A minibinder against a hemerythrin-like protein from Geobacteraceae

The target, a hemerythrin-like domain-containing protein or one domain of it, had this sequence: MSIEWNDTFIVGIDELDQQHRSIVEHFTTFSQAVQDGSGKEILAEMAAFLADYAQLHFVTEERYMQMYDYPRIEEQRREHEDFTRDARELRNRIDEEGASRELAVALTGKMVRWVIQHIRNHDRAMAIYVKERMAASK

The starting binder, 69 residues long, had this one: SEEERRELIRAVRREIRRLRNPPPDETPAARIEREFLIRLGRRILKEVREEGPRPLAARKLLGILRKFR

A model of the two together, with the target as the first chain:
């Protein structure tokens, strides 16, 4: 299962669009590696990277939300915390049980749901608000 | 084949060397990507040396290393 980047993911803030594109492209790469039967250690490294990159992305989003006083920032933070917790739990399972196809499928599923829901529903709404504030402050 | 295996090892090592030389204005996002790609390259080398290649998967992963510059 894979997602291809397309214009429906664009929210209109360049830094976020670049990071969103990178996330989608990395997820596609991970899905291909799972389908091709890559070794457990490679899957473990890719899983760790996706968690680290998502964390960086959340910091970036929260900076924009704070800078422009986005009213639903706590809702976004809660979603970011939920994802971070899920990613940590998966990494812990990988460390305890070793990487496996079952864990790779579980991680892929979480990332698909996260990418679609977060970008389309939460980041888009936030970007609309932020862009209006950016235009007003000129 | 053994020749294909040796060529793959050389190509991966070349990309790891390139990745260890980041540009001076590297962003934090780019650094995370670069560090991951170095670790990925090391894992590819380990698998190719120890377990024999899955040439299609290893070539696709090498392509990933080459895309992220």
């Amino acid at each position: 299962m894979s997602i291809e980047w397309n214009d429906t993911f664009i929210v209109g803030i360049d830094e976020l669009d670049q990071q969103h594109r990178s996330i989608v492209e990395h997820f596609t790469t991970f899905s291909q590696a799972v389908q091709d039967g890559s070794g457990k250690e490679i899957l473990a490294e890719m899983a760790a990277f996706l968690a680290d990159y998502a964390q960086l992305h959340f910091v970036t989003e929260e900076r924009y939300m704070q800078m422009y006083d986005y009213p639903r920032i706590e809702e976004q933070r809660r979603e970011h915390e939920d994802f971070t917790r899920d990613a940590r739990e998966l990494r812990n399972r990988i460390d305890e049980e070793g990487a496996s196809r079952e864990l790779a499928v579980a991680l892929t599923g979480k990332m698909v749901r996260w990418v679609i829901q977060h970008i389309r529903n939460h980041d888009r709404a936030m970007a609309i608000y932020v862009k209006e504030r950016m235009a007003a402050s000129k | 084949s053994e020749e294909e295996r040796r060529e793959l090892i050389r190509a991966v090592r070349r990309e790891i060397r390139r990745l260890r030389n980041p540009p001076p204005d590297e962003t934090p996002a780019a650094r995370i990507e670069r560090e991951f790609l170095i670790r990925l390259g090391r894992r590819i080398l380990k698998e190719v040396r120890e377990e024999g290649p899955r040439p299609l998967a290893a070539r696709k992963l090498l392509g990933i290393l080459r895309k992220f510059r």

The site was largely helical. It included the target's hydrophobic Ile42, Met46, Phe49, Tyr53 and Leu56, its polar His26 and Thr29, and its acidic Asp36, Glu41, Glu45 and Asp52. The binder met it with its second and third helices. All structures and binding effects here were computed, and none has been tested by experiment. Each mutant was built on the best design so far, the baseline, and compared with it.

The first mutant carried I44P, in the binder's second helix, where Ile44 had no steady contact with the target. It was predicted to bind much more weakly, and no reliable pose emerged. Proline lacks a backbone amide hydrogen, so it probably disrupted the helix that presented most of the interface.

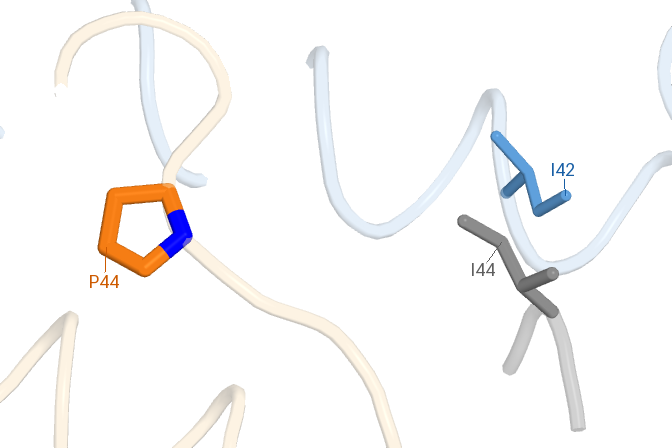
I44P is overlaid on the baseline pose near target Ile42, with the old side chain gray, the new one orange and target residues blue. Throughout, dashed lines are the polar contacts of just the one model drawn; the description keeps to bonds found in a majority of the models.

F36D changed a phenylalanine in the same helix that rested against the target's Glu45, Met46 and Phe49. This mutant came out far behind in the prediction and could not be placed with confidence. Aspartate presumably gave up the hydrophobic packing while bringing a negative charge close to target Glu45.

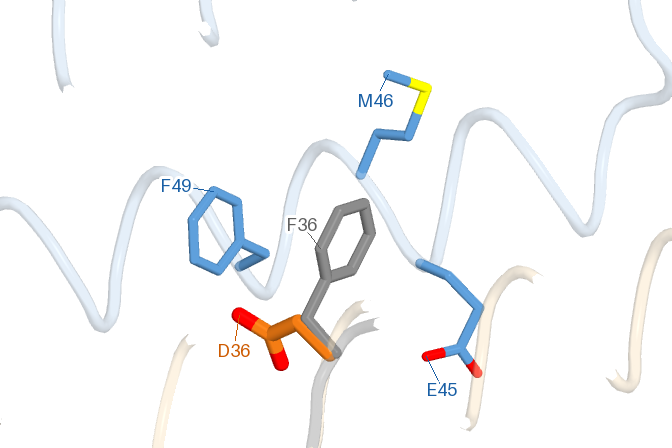
F36D is overlaid on the baseline pose beside target Glu45, Met46 and Phe49.

Next came E33K, R39Y, I44N and L61V together. The binder's Glu33 had hydrogen-bonded to target His26, Arg39 had a salt bridge with target Glu45, Leu61 lay against target Ile42, and Ile44 had no steady partner. The combination was predicted to be deleterious. Its pose was uncertain, and although losing either polar interaction could have mattered, no single substitution could be blamed.

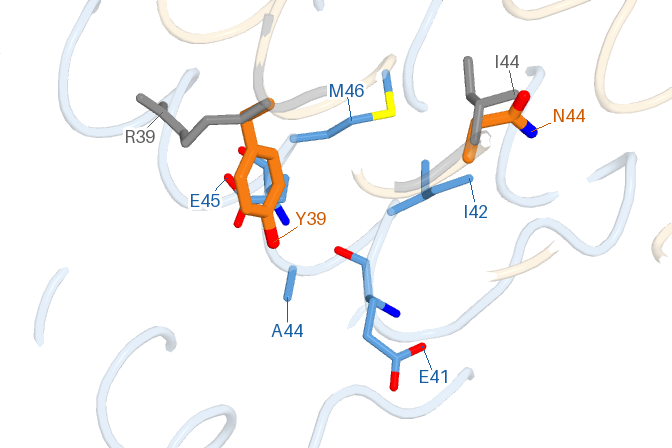
R39Y and I44N are overlaid on the baseline pose near target Glu41, Ile42, Glu45 and Met46.

F36R returned to the phenylalanine that touched the target's Glu45, Met46 and Phe49. The mutant scored below the baseline in the prediction, again without a dependable pose. Arginine could in principle have paired with target Glu45, but charges of both signs had now fared poorly here, suggesting that this patch needed a hydrophobic partner.

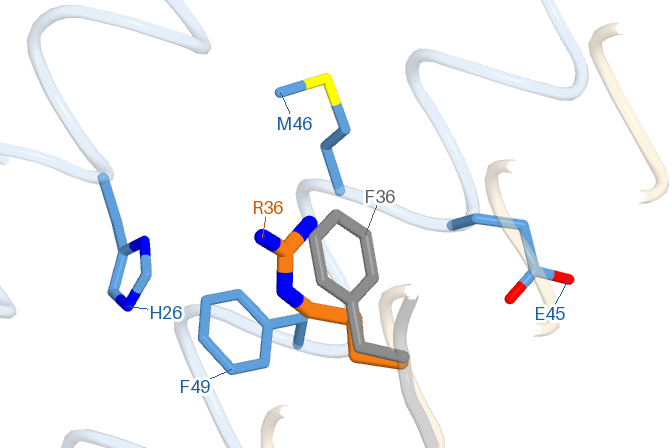
F36R is overlaid on the baseline pose among target His26, Glu45, Met46 and Phe49.

I32R replaced a second-helix isoleucine that contacted the target's Phe49, Asp52, Tyr53 and Leu56. The mutant was predicted to bind much more tightly and became the baseline. Arg32 formed a salt bridge with target Asp52 and still lay against target Leu56. Farther along, the binder's Arg43 and Lys46 gained salt bridges to target Glu41, and its Glu47 no longer sat close to that like charge, though Leu40 lost its packing on target Ile42. Arginine probably suited this spot because its stem could cover a nonpolar surface while its tip reached an acid.

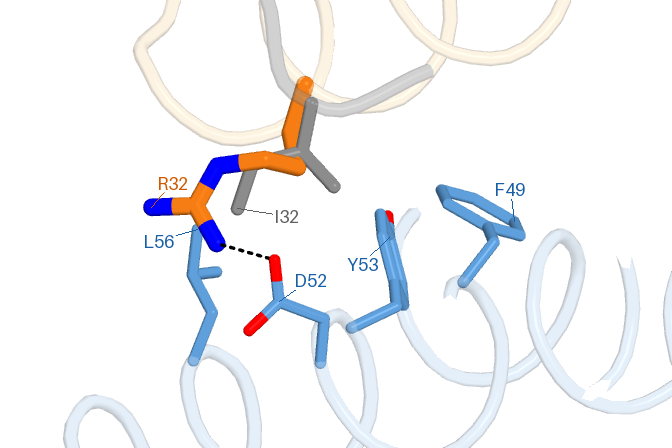
I32R is shown with target Phe49, Asp52, Tyr53 and Leu56.

F36M, L40E, K60R and K67L were then combined. In this baseline, the binder's Phe36 touched target His26, Glu45, Met46 and Phe49, while Leu40 grazed target Ile42 and Met46. On the third helix, Lys60 paired with target Asp36 and Lys67 leaned on target Glu25. The modelled interface deteriorated sharply, leaving no trustworthy pose. Losing the aromatic ring and putting an acid beside hydrophobic residues were both plausible causes.

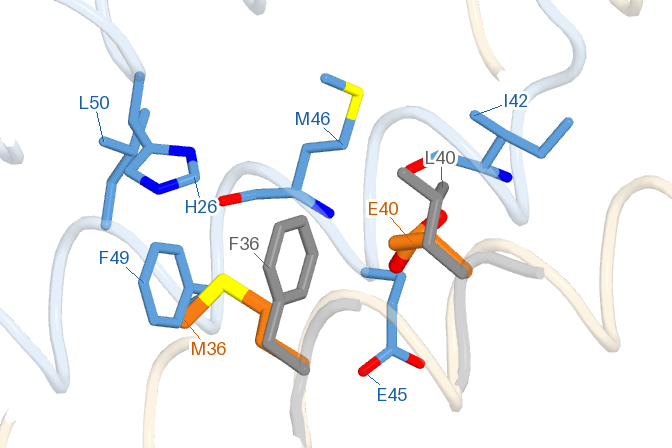
F36M and L40E are overlaid on the baseline pose near target His26, Ile42, Glu45, Met46 and Phe49.

Another mutant carried L40Q, R43Y, E47D and K60N. The binder's Leu40 had brushed target Ile42 and Met46, and Glu47 had brushed target Gly39 and Ile42. Arg43 had salt bridges to target Glu41 and Glu45, and Lys60 to target Asp36. Much weaker binding was predicted, and the complex had no well-defined arrangement. Removing two positive charges from an acidic site may have contributed, but the substitutions were not separated.

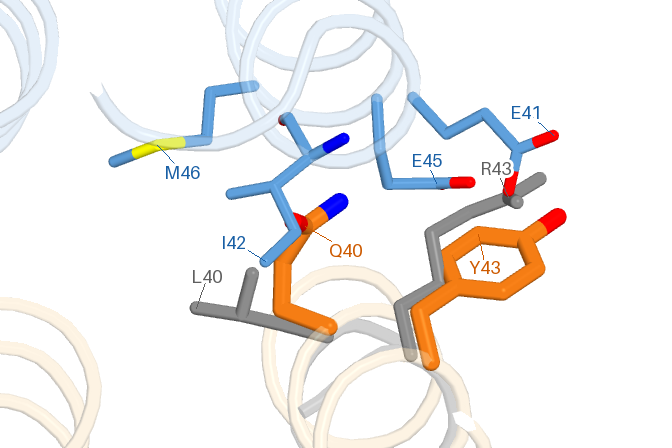
R43Y and L40Q are overlaid on the baseline pose beside target Glu41, Ile42, Glu45 and Met46.

I64S altered a third-helix isoleucine that pressed against target Thr29. It was predicted to be beneficial and was carried forward. Ser64 made only light contact with the threonine, but the binder's Leu40 now packed against target Met46, Lys60 reached target Gln32, and Glu47 hydrogen-bonded to the backbone of target Gly39. Some packing on target Glu25 and Ile42 was lost. The smaller side chain may have let the helices settle more favorably.

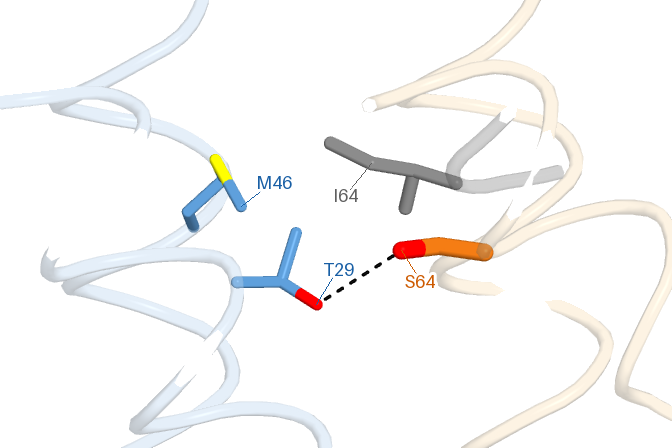
I64S is shown with target Thr29 and Met46.

E47R reversed the charge of the binder glutamate that bonded to the target's Gly39 backbone and rested on its Ile42. The prediction put this mutant far behind. Arg47 only skimmed the target's Gly37, Ser38, Gly39 and Ile42, and the salt bridge from binder Lys46 to target Glu41 disappeared, as did packing between binder Ala29 and target Leu56. Despite the site's acidity, this loop apparently favored a hydrogen-bond acceptor, a role arginine's side chain could not fill.

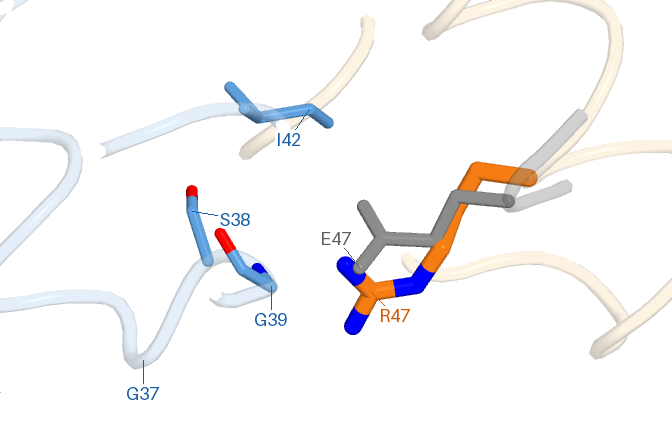
E47R is shown with target Gly37, Ser38, Gly39 and Ile42.

S64A removed the hydroxyl from the binder serine that lightly touched target Thr29. The substitution was predicted to be neutral, so serine stayed. Alanine made the same glancing contact, which suggested that the earlier gain owed more to small size than to the hydroxyl.

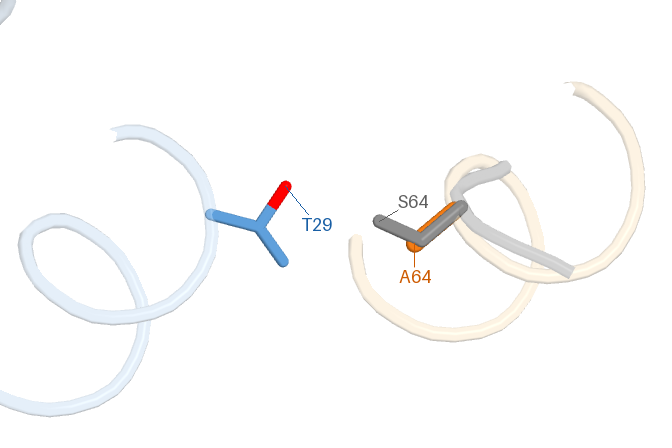
S64A is shown beside target Thr29.

L56A shortened the binder's own Leu56, a third-helix residue without a steady target contact. Predicted binding was essentially unchanged, and the baseline was kept. Alanine found no partner either, consistent with a helix-friendly exchange away from the interface.

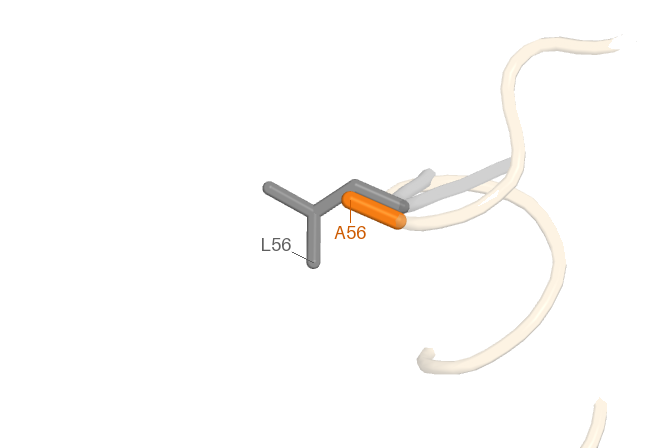
L56A is shown with no target residue near enough to be drawn.

R32I, L37A, E51D and S64I followed as a group. The binder's Arg32 had engaged target Asp52 and Leu56, Leu37 had grazed target His26, and Ser64 had grazed target Thr29, while Glu51 sat in a loop with no steady contact. This mutant scored far below the baseline in the prediction. Both isoleucines regained their original packing, but the salt bridge to target Asp52 was gone. So were binder Glu33's hydrogen bond to target His26 and binder Arg39's salt bridge to target Glu45. Undoing both earlier gains was the likeliest explanation, though the other substitutions may have contributed.

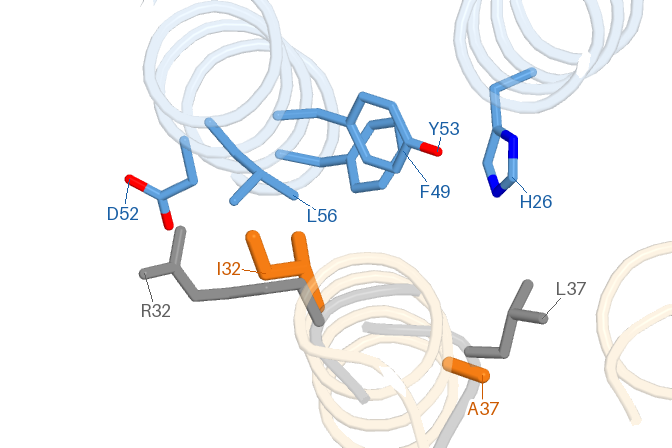
R32I and L37A are shown with target His26, Phe49, Asp52, Tyr53 and Leu56.

A30R, R43L, P53A and L56A were also made together. Of the original binder residues, only Arg43 had steady target contacts, forming salt bridges with Glu41 and Glu45. The mutant came out ahead in the prediction, and all four substitutions entered the baseline. Leu43 packed against target Glu41, Ile42 and Glu45, Arg30 reached target Gln18, and neither new alanine had a steady contact. The binder's Glu33 gained hydrogen bonds to target Gln18 and Tyr53. The new packing and bonds perhaps outweighed the lost salt bridges. L56A had been neutral alone, but credit could not be divided among the others.

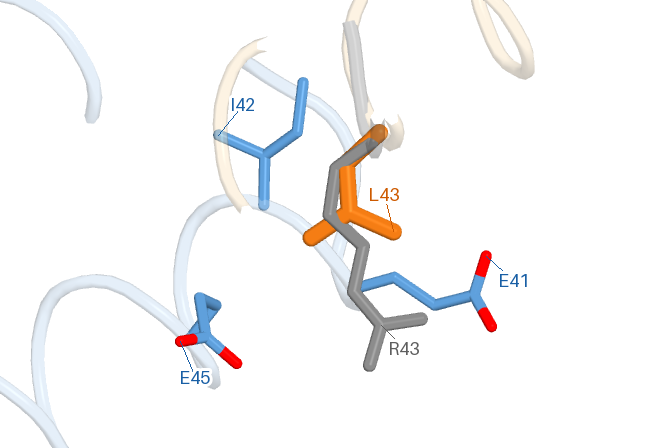
R43L is shown with target Glu41, Ile42 and Glu45.

K60R exchanged the third-helix lysine that formed a salt bridge with target Asp36. The mutant scored about level with the baseline in the prediction and was not adopted. Arginine kept the bridge and touched target Gln32, while binder Ala57 met target Asp36. Either positive side chain seemed sufficient.

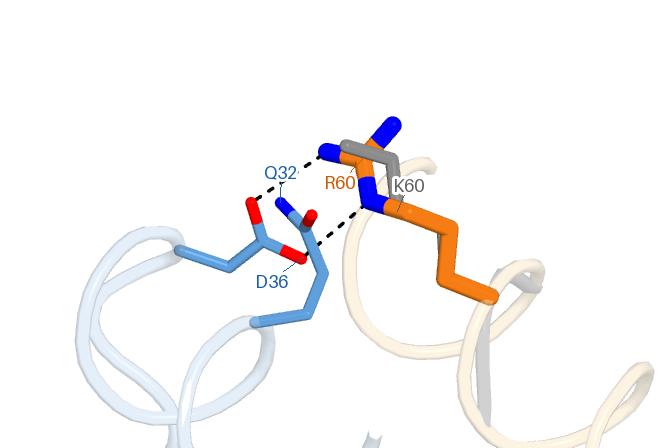
K60R is shown with target Gln32 and Asp36.

E33S, F36T, E47D and S64P made up another mutant. The binder's Glu33 had hydrogen-bonded to target Gln18, Ser22, His26 and Tyr53, and Phe36 had covered target Glu45, Met46 and Phe49. Glu47 had bonded to the target's Gly39 backbone, and Ser64 now bonded to target Thr29. The modelled interface deteriorated badly. The pose shifted, and none of the new residues held a steady contact. Shorter side chains probably could not reach the old partners, and proline may have distorted the third helix.

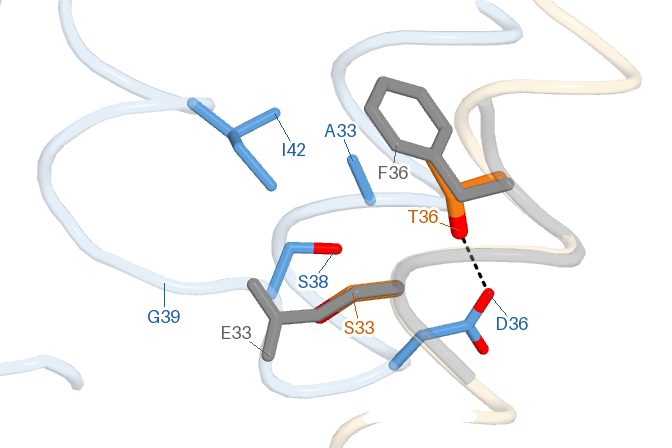
E33S and F36T are shown near target Ala33, Asp36, Ser38, Gly39 and Ile42, with the baseline binder overlaid on the new pose.

R30Q, E33D, R39E and K60R were tried in combination. The binder's Arg30 had touched target Gln18, and Glu33 had bonded to target Gln18, Ser22, His26 and Tyr53. Arg39 and Lys60 had paired with target Glu45 and Asp36, respectively. The mutant was predicted to bind far more weakly and gave no credible pose. Since K60R had been neutral alone, likelier causes were aspartate's shorter reach and the new negative charge facing target Glu45.

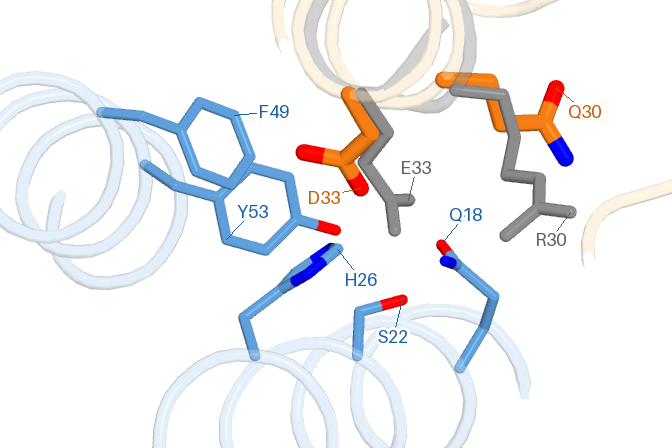
E33D and R30Q are overlaid on the baseline pose near target Gln18, Ser22, His26, Phe49 and Tyr53.

The best design overall carried A30R, I32R, R43L, P53A, L56A and I64S. It had a confidently modelled interface and was predicted to bind much more tightly than the starting binder.

Its sequence was: SEEERRELIRAVRREIRRLRNPPPDETPARRREREFLIRLGRLILKEVREEGARPAAARKLLGSLRKFR

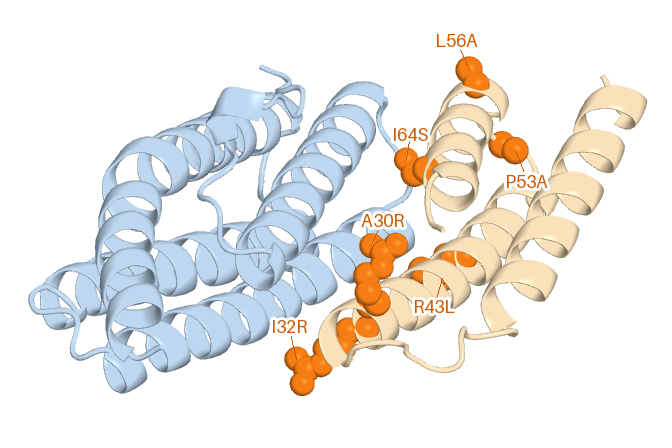
The whole final complex is shown with the target pale blue, the binder pale orange and side chains that differ from the start as orange spheres.

Against this target, the predictions favored an interface carried mainly by the binder's second helix. Phenylalanine at 36 covered target Met46 and Phe49, with leucines at 40, 43 and 61 around target Ile42 and Met46. Glutamate at 33 served the polar cluster around target His26, although it was only ever replaced alongside other residues, and glutamate at 47 reached the target's Gly39 backbone. Arginine at 32 gave the largest predicted gain, though the final model retained its packing on target Leu56 without the salt bridge to Asp52. Positive side chains at binder positions 39, 46 and 60 matched target Glu45, Glu41 and Asp36, and a small residue at 64 suited target Thr29.

The predictions argued against a charge at binder position 36, arginine at 47, isoleucine at 32 or 64, proline within the second helix, and combinations that stripped away several of these contacts at once.